A binder at this site had to cover a small amount of nonpolar surface while accommodating the charged side chains around it. The target, an ArsR family transcriptional regulator from a Nitrososphaeria archaeon, presented a loop bearing aspartate, arginine, proline and histidine, flanked by basic helical residues and valine-bearing strands. All structures and outcomes described here came from computer prediction, and none was measured in an assay.

Target sequence: MLENELIDRVADVLGALGNRTRLRIIKLIAETDRPLHIKALSRALKVRYSAIYRHVATLRKAGIVTVHEVGRSRVVALRHQKELDDLLKIATQFTK

Starting minibinder, 89 residues: QSEEERKEFIKEYIRLQAPYYRRYIKELKNSSDEEERKKIKKKIKDFFEDVKNFPKDLAEEEGGEESEEEEEDLIEFADLLLKELFEQQ

The two are predicted to dock like this:
């Protein structure tokens, strides 16, 4: 099932998903259905720019998002959006 | 950053978004369901609003204070580029 060599990587992915703001970032990008830069995320979620920046860095490190630099602007896209959506849908079963 | 460099960044941002916009247009042409069409139209509207905001957002992220004149020039540039790239069929 879960290979020993993958435990740390999978823990990093699940850990990055285990935050309310990071889940809201993911949800917003998925619903917008195109990449969004950090200022746009900050404005839409009404969260300080510096907090979004750190959350995006955490998501990027875990491989959940890609970040494209356009000048000093950082444009964020979901990696593996379908797989991420499926994972989160399964996770809702644990809330029942 | 010079105004010319910021225009290049605006072009790059629009280039990253272009495949999604083209897909929205195609989906709208192929959709007859009114609720689906409303969702697609909202994505298109949000796209144009986002691009119109990007010059100001870029200036703020680069830490410079743009004059309102420079900001207006960049917003106009973004608007004209959108019309040239996407409103010609």

The binder's first helix lay against target Val70, Val75 and the loop from Asp33 to His37. Its second helix brought acidic side chains to target Arg34, Lys39 and Arg43. Each variant was compared with the parent sequence, meaning the best design at that point.

## Variant 1: Lys43Tyr and Asp46Gln

Lys43Tyr with Asp46Gln was predicted to be highly unfavorable for binding. Binder Lys43 had formed a salt bridge with target Asp33, whereas the tyrosine lay against target Glu31 and Thr32 and hydrogen-bonded to the Glu31 backbone. Binder position 46 kept its backbone hydrogen bond to target Arg34. The lost charge pair was a plausible cause, although neither substitution was tested alone.

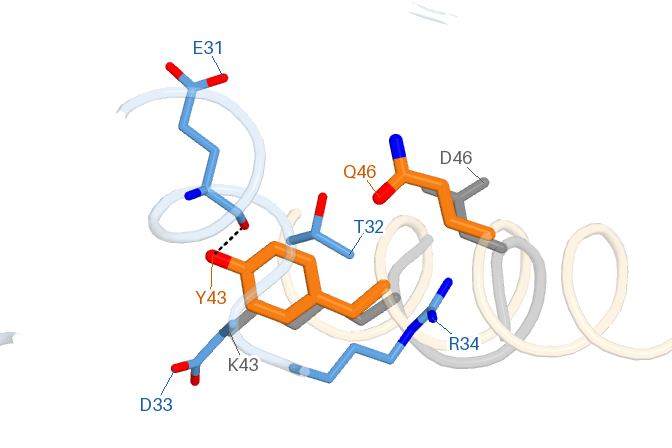
Lys43Tyr and Asp46Gln beside target Glu31 to Arg34, with old side chains in gray, new ones in orange and target residues in blue. Here and below, any dashes link polar atoms that lie close in one sampled model; the text goes by what most predictions agree on, which may be fewer bonds.

## Variant 2: Phe9Tyr

Phe9Tyr gave a binder predicted to be on par with the parent sequence. Either ring rested on target Val70 and Gly71, and the added hydroxyl found no target partner. Elsewhere, binder Tyr24 lost its hydrogen bond to the target Thr32 backbone. The substitution was not kept.

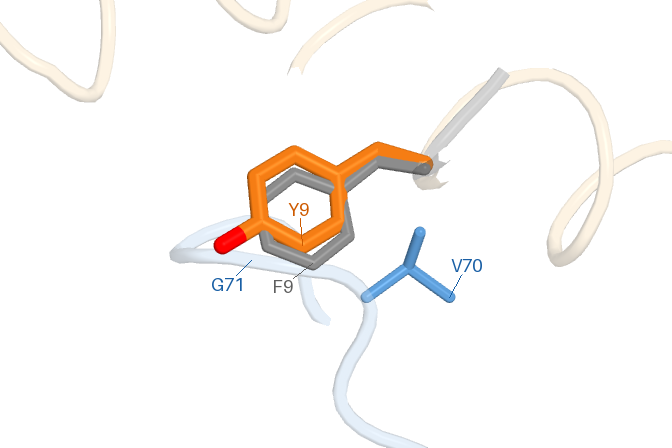
Phe9Tyr beside target Val70 and Gly71.

## Variant 3: Asp46Pro and Glu60Lys

With Asp46Pro and Glu60Lys, predicted affinity fell steeply. No reliable bound structure emerged, so any explanation rested on the old contacts. Proline could have distorted the second helix where the Asp46 backbone had bonded to target Arg34, and lysine reversed a charge that had paired with target Lys39.

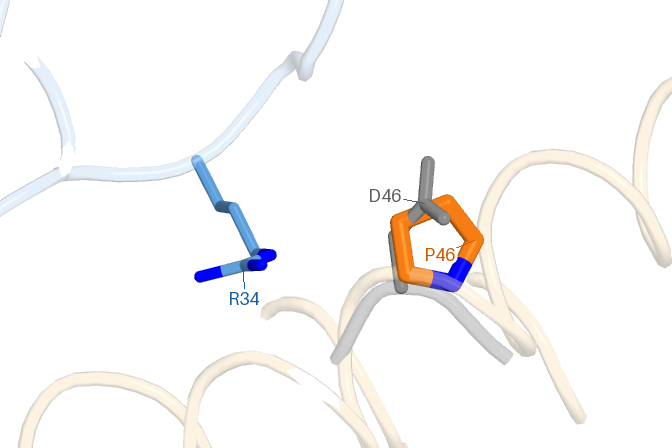
Asp46Pro near target Arg34.

## Variant 4: Tyr24Trp

The Tyr24Trp variant was predicted to associate more readily than the parent sequence. Tyrosine had hydrogen-bonded to the backbone of target Thr32 and Asp33. Tryptophan bonded to target Asp33 and also lay against Asp33 and Arg34, suggesting that its larger ring covered this loop better. Binder Glu62 gained a hydrogen bond to the target Arg72 backbone, while binder Asp46 lost its bond to target Arg34. Tyr24Trp was carried forward.

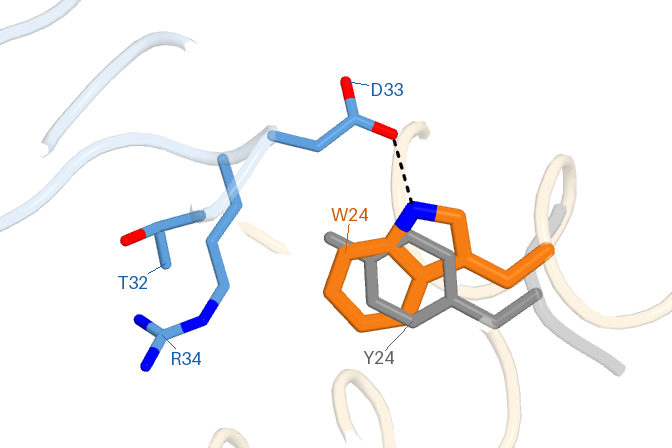
Tyr24Trp with target Thr32, Asp33 and Arg34.

## Variant 5: Phe9Tyr and Phe47Ile

Compared with the parent sequence, Phe9Tyr and Phe47Ile produced much looser predicted binding. The complex could not be modelled with confidence. Binder Phe47 had rested on target Arg34, and isoleucine lacks the flat aromatic face that suits arginine. The earlier tolerance of Phe9Tyr made Phe47Ile the likelier cause, though it was not isolated.

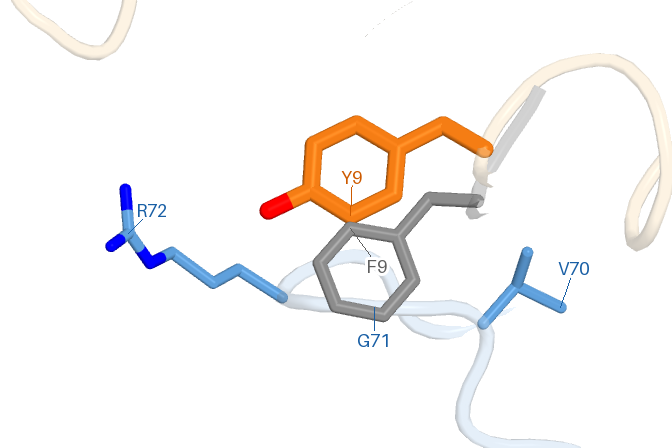
Phe9Tyr near target Val70, Gly71 and Arg72.

## Variant 6: Tyr20Asn

Predicted binding after Tyr20Asn was weaker. The tyrosine had spanned target Asp33, Arg34 and Pro35, while asparagine lay only against Arg34 and added a hydrogen bond to the Asp33 backbone. That bond apparently could not replace the broad contact of a ring. Binder Glu62 also lost its bond to the target Arg72 backbone.

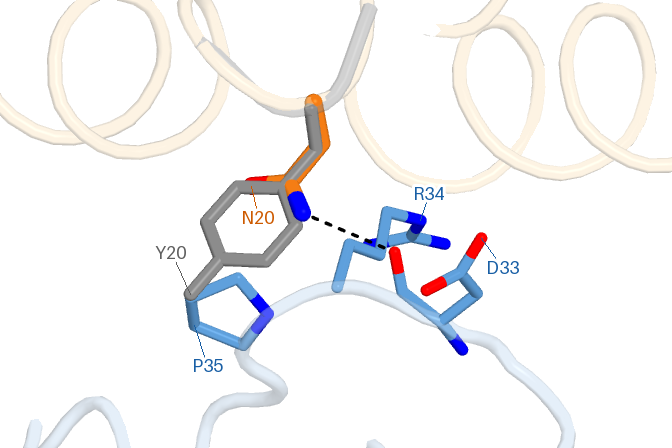
Tyr20Asn with target Asp33, Arg34 and Pro35.

## Variant 7: Tyr20Ser and Glu61Asp

Tyr20Ser with Glu61Asp was computed to be strongly unfavorable for binding. Serine, like asparagine, bonded to the target Asp33 backbone but left Pro35. Binder Glu61 had hydrogen-bonded to target Tyr49 and Ser73; the shorter aspartate kept the Ser73 bond but traded Tyr49 for target Lys39 and Arg72. Binder Tyr13 and Asp57 both lost hydrogen bonds to target His37, so the damage may have had several sources, despite some new contacts elsewhere.

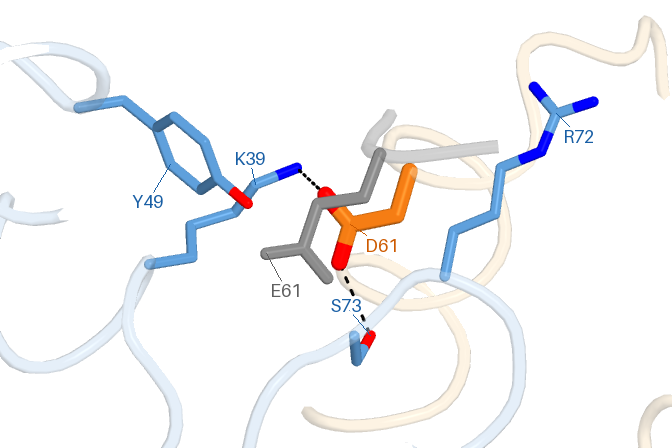
Glu61Asp among target Lys39, Tyr49, Arg72 and Ser73.

## Variant 8: Phe54His and Leu58Phe

Phe54His and Leu58Phe were expected to make a far poorer binder than the parent sequence. No dependable binding arrangement was found. Binder Phe54 had covered target His37, Val70 and Ser73, while binder Leu58 only grazed the last two. A more polar ring at 54, crowding from 58, or both could have disrupted this patch.

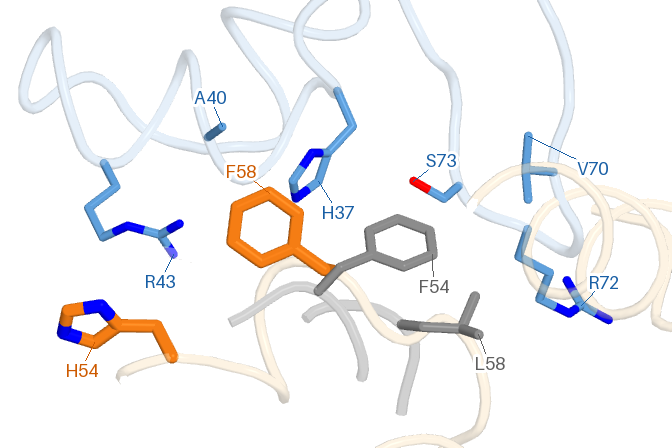
Phe54His and Leu58Phe laid onto the earlier design's pose, near target His37, Val70 and Ser73.

## Variant 9: Glu12Arg

With Glu12Arg, predicted affinity was essentially preserved. Arginine still leaned on target Val70 and added a hydrogen bond to the target Glu69 backbone. Tolerance of a full charge reversal suggested that charge mattered little here. The parent sequence kept Glu12.

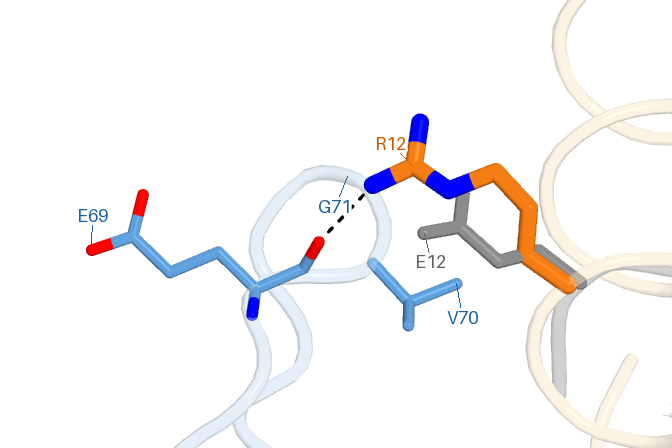
Glu12Arg beside target Glu69, Val70 and Gly71.

## Variant 10: Phe9Glu

The Phe9Glu variant was predicted to associate less readily than the parent sequence. Glutamate still touched target Val70 and Gly71, but a carboxylate probably suited that nonpolar surface less well than a ring. The hydrogen bond from binder Glu62 to the target Arg72 backbone also disappeared.

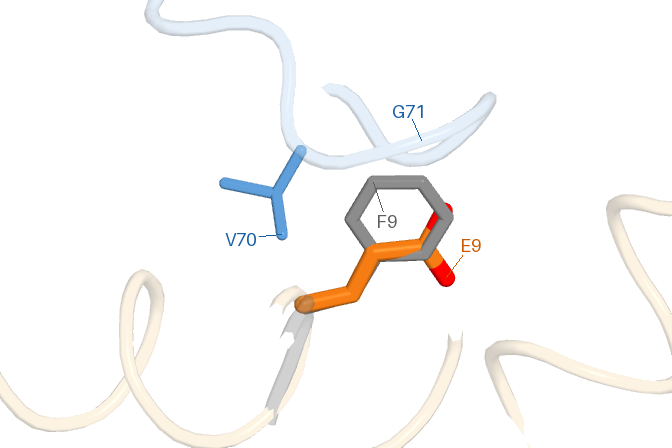
Phe9Glu beside target Val70 and Gly71.

## Variant 11: Leu16Val and Glu62Trp

Leu16Val and Glu62Trp produced looser modelled binding than the parent sequence. The shorter valine kept contact with target His68 but exchanged target Val75 for Pro35. Tryptophan only brushed target Arg72, which glutamate had held through a salt bridge and a bond to its backbone. Binder Glu61 gained a backbone hydrogen bond to that arginine, apparently without compensating. Either substitution could have been responsible.

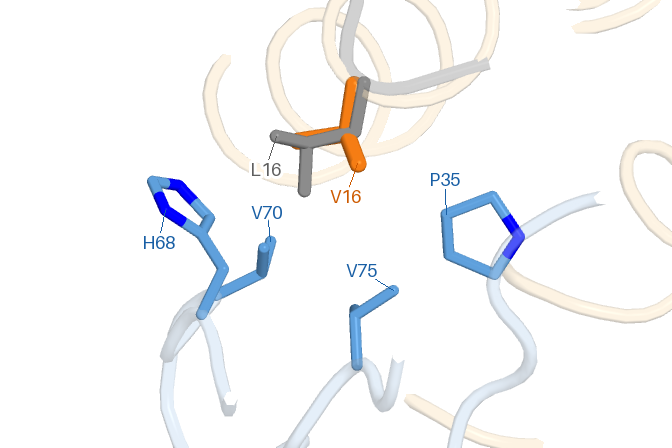
Leu16Val among target Pro35, His68, Val70 and Val75.

## Variant 12: Phe9Arg and Tyr20Met

Binding after Phe9Arg and Tyr20Met was predicted to be weaker. Arginine stayed on target Val70 and Gly71, again placing a charge by nonpolar surface. Methionine covered target Asp33 and Arg34 but missed Pro35, while binder Gln17 gained contact with Arg34. The result fitted a preference for rings at both positions without separating their effects.

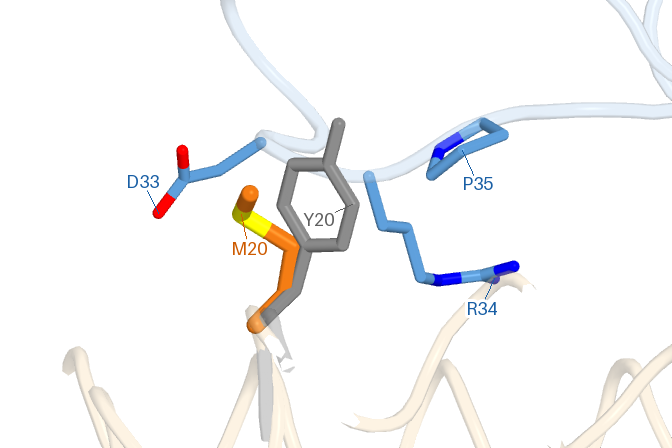
Tyr20Met with target Asp33, Arg34 and Pro35.

## Variant 13: Phe47Tyr and Asp57Pro

Phe47Tyr with Asp57Pro was predicted to be unfavorable for binding. Tyrosine retained the contact with target Arg34. Proline made no lasting target contact, whereas aspartate had bonded to target His37, touched Lys39 and paired with Arg43. Binder Asp50 gained a bond to target His37, but binder Tyr13 lost its own, and binder Glu61 lost some contact with target Tyr49 and Ser73. These changes cast suspicion on the proline without isolating it.

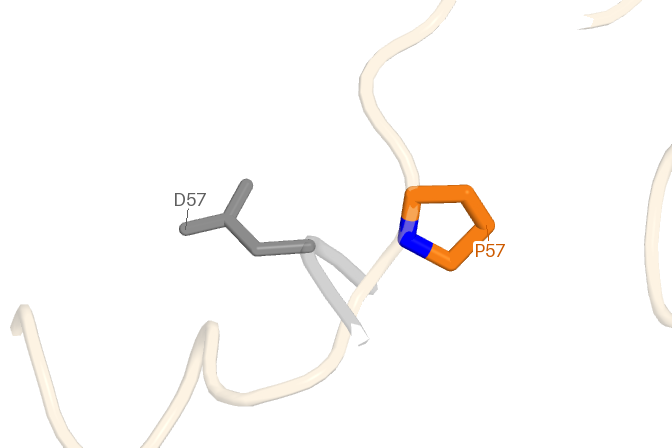
Asp57Pro with the old binder laid onto the new pose and no target residue close enough to be drawn.

## Variant 14: Phe9Tyr and Asn53Gln

Phe9Tyr and Asn53Gln were expected to make a better binder than the parent sequence. Binder Tyr9 kept the contacts with target Val70 and Gly71. Glutamine, one methylene longer than asparagine, settled against target Arg43, which had scarcely been reached before. That reach was a plausible explanation, since Phe9Tyr alone had been neutral in the starting design, but Asn53Gln was never tested separately. Both substitutions were carried forward.

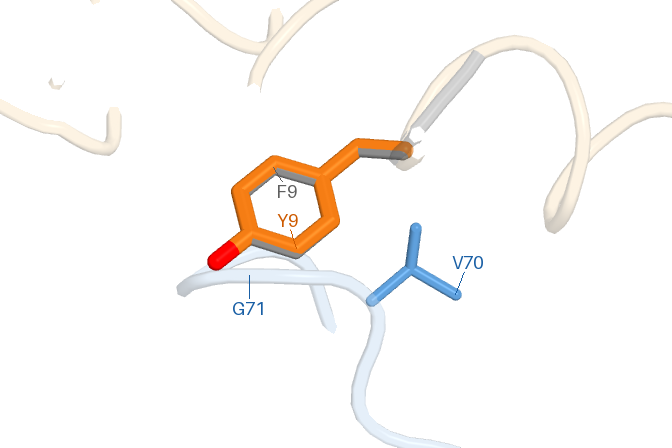
Phe9Tyr with target Val70 and Gly71.

## Variant 15: Glu12Gln and Glu61Asp

With Glu12Gln and Glu61Asp, computed affinity dropped. Glutamine maintained the contact with target Val70. Aspartate bonded to target Ser73 and touched Arg72 but no longer reached Tyr49, making binder position 61 the more evident structural change.

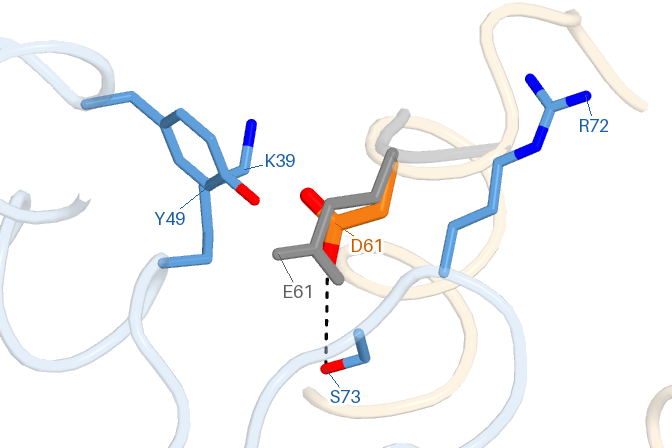
Glu61Asp near target Lys39, Tyr49, Arg72 and Ser73.

## Variant 16: Glu61Asp

The variant with Glu61Asp alone was predicted to associate less readily than the parent sequence. Aspartate gave up target Tyr49 and Ser73 for a salt bridge with target Lys39 and contact with Arg72. Every variant containing Asp61 lost target Tyr49, which suggested that glutamate's length mattered even with charge conserved.

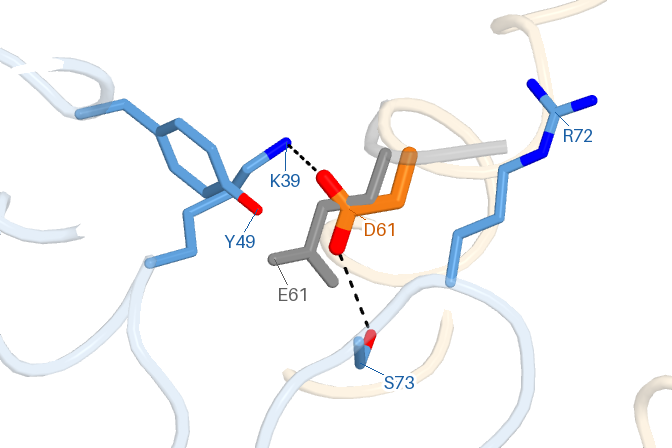
Glu61Asp with target Lys39, Tyr49, Arg72 and Ser73.

## Variant 17: Glu12Gln

Glu12Gln alone produced predicted binding roughly equivalent to that of the parent sequence. Like glutamate and arginine, glutamine rested on target Val70, perhaps through the methylene groups all three share. This supported Glu61Asp as the source of the loss in variant 15. Glu12Gln was not retained.

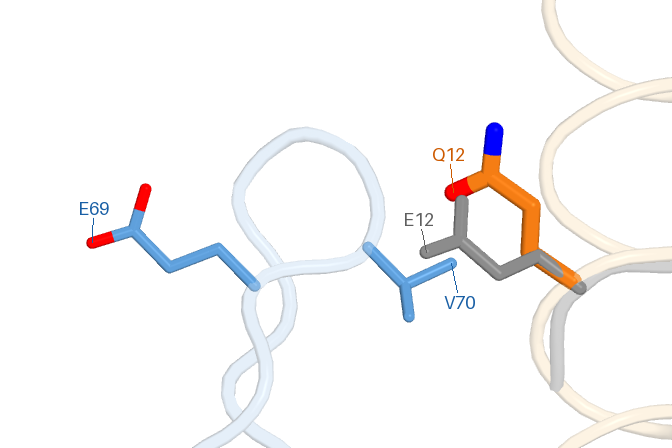
Glu12Gln beside target Glu69 and Val70.

## Variant 18: Gln17Tyr

Modelled binding after Gln17Tyr was much weaker. The local contacts did not explain this, since tyrosine still touched target Pro35, bonded to its backbone and added contact with Arg34. Elsewhere, however, binder Tyr13 came away from target His37, and binder Glu12 from target Val70. The bulky ring may have kept the first helix from seating closely.

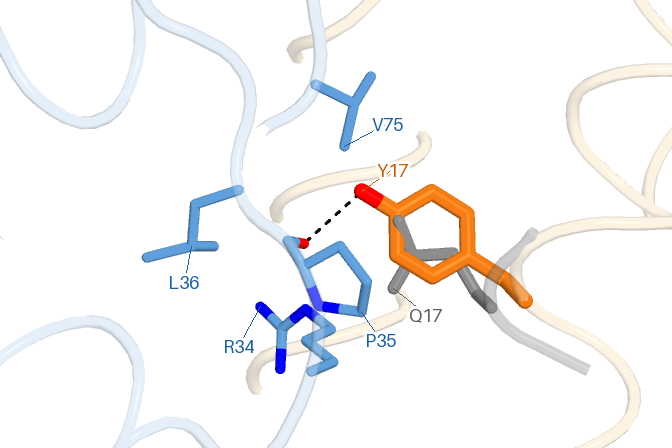
Gln17Tyr among target Arg34, Pro35, Leu36 and Val75.

## Variant 19: Asp57Tyr

Asp57Tyr was computed to be unfavorable for binding. Tyrosine lay against target His37, Lys39 and Arg43 but reproduced neither aspartate's hydrogen bond to His37 nor its salt bridge with Arg43. Binder Tyr13 also lost its bond to target His37. Surface coverage seemed a poor substitute for a carboxylate on this basic patch.

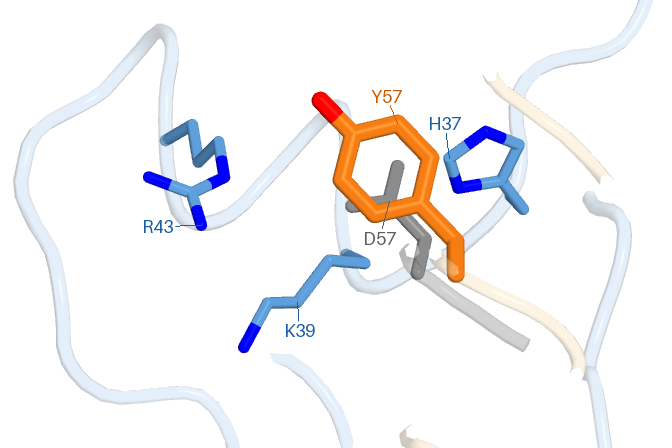
Asp57Tyr with target His37, Lys39 and Arg43.

## The resulting design and what the predictions favored

The best design was variant 14, which carried Phe9Tyr, Tyr24Trp and Asn53Gln. It was predicted to bind better than the starting design, and its interface was modelled with confidence.

Final sequence: QSEEERKEYIKEYIRLQAPYYRRWIKELKNSSDEEERKKIKKKIKDFFEDVKQFPKDLAEEEGGEESEEEEEDLIEFADLLLKELFEQQ

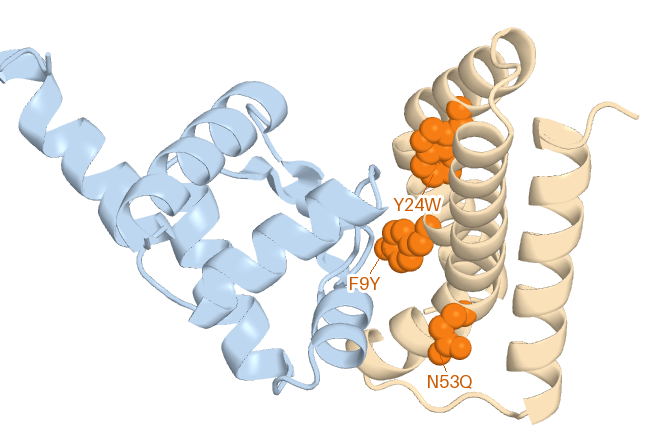
The whole final complex, with the target in pale blue, the binder in pale orange and side chains that differ from the start as orange spheres.

The predictions favored aromatic cover over the target loop from Asp33 to Pro35, supplied by binder Trp24, Tyr20 and probably Phe47, with glutamine preferred to a bulky tyrosine at binder position 17. Against target Val70 and Gly71, they favored phenylalanine or tyrosine at binder position 9, while position 12 accepted acidic, neutral and basic side chains.

On the second helix, they favored polar side chains of suitable reach: Asp57 for target His37 and Arg43, Glu61 for target Tyr49 and Ser73, and probably Gln53 for target Arg43. Evidence for keeping binder Lys43, Phe54, Glu60 and Glu62, along with Leu16 on the first helix, came only from paired substitutions and was less certain.

The predictions argued against charge at binder position 9, small polar residues at 20, a shortened acid at 61 and, tentatively, proline within the second helix. They also favored leaving the hydrogen bond from binder Tyr13 to target His37 undisturbed, since every variant seen to lose it had weaker predicted binding.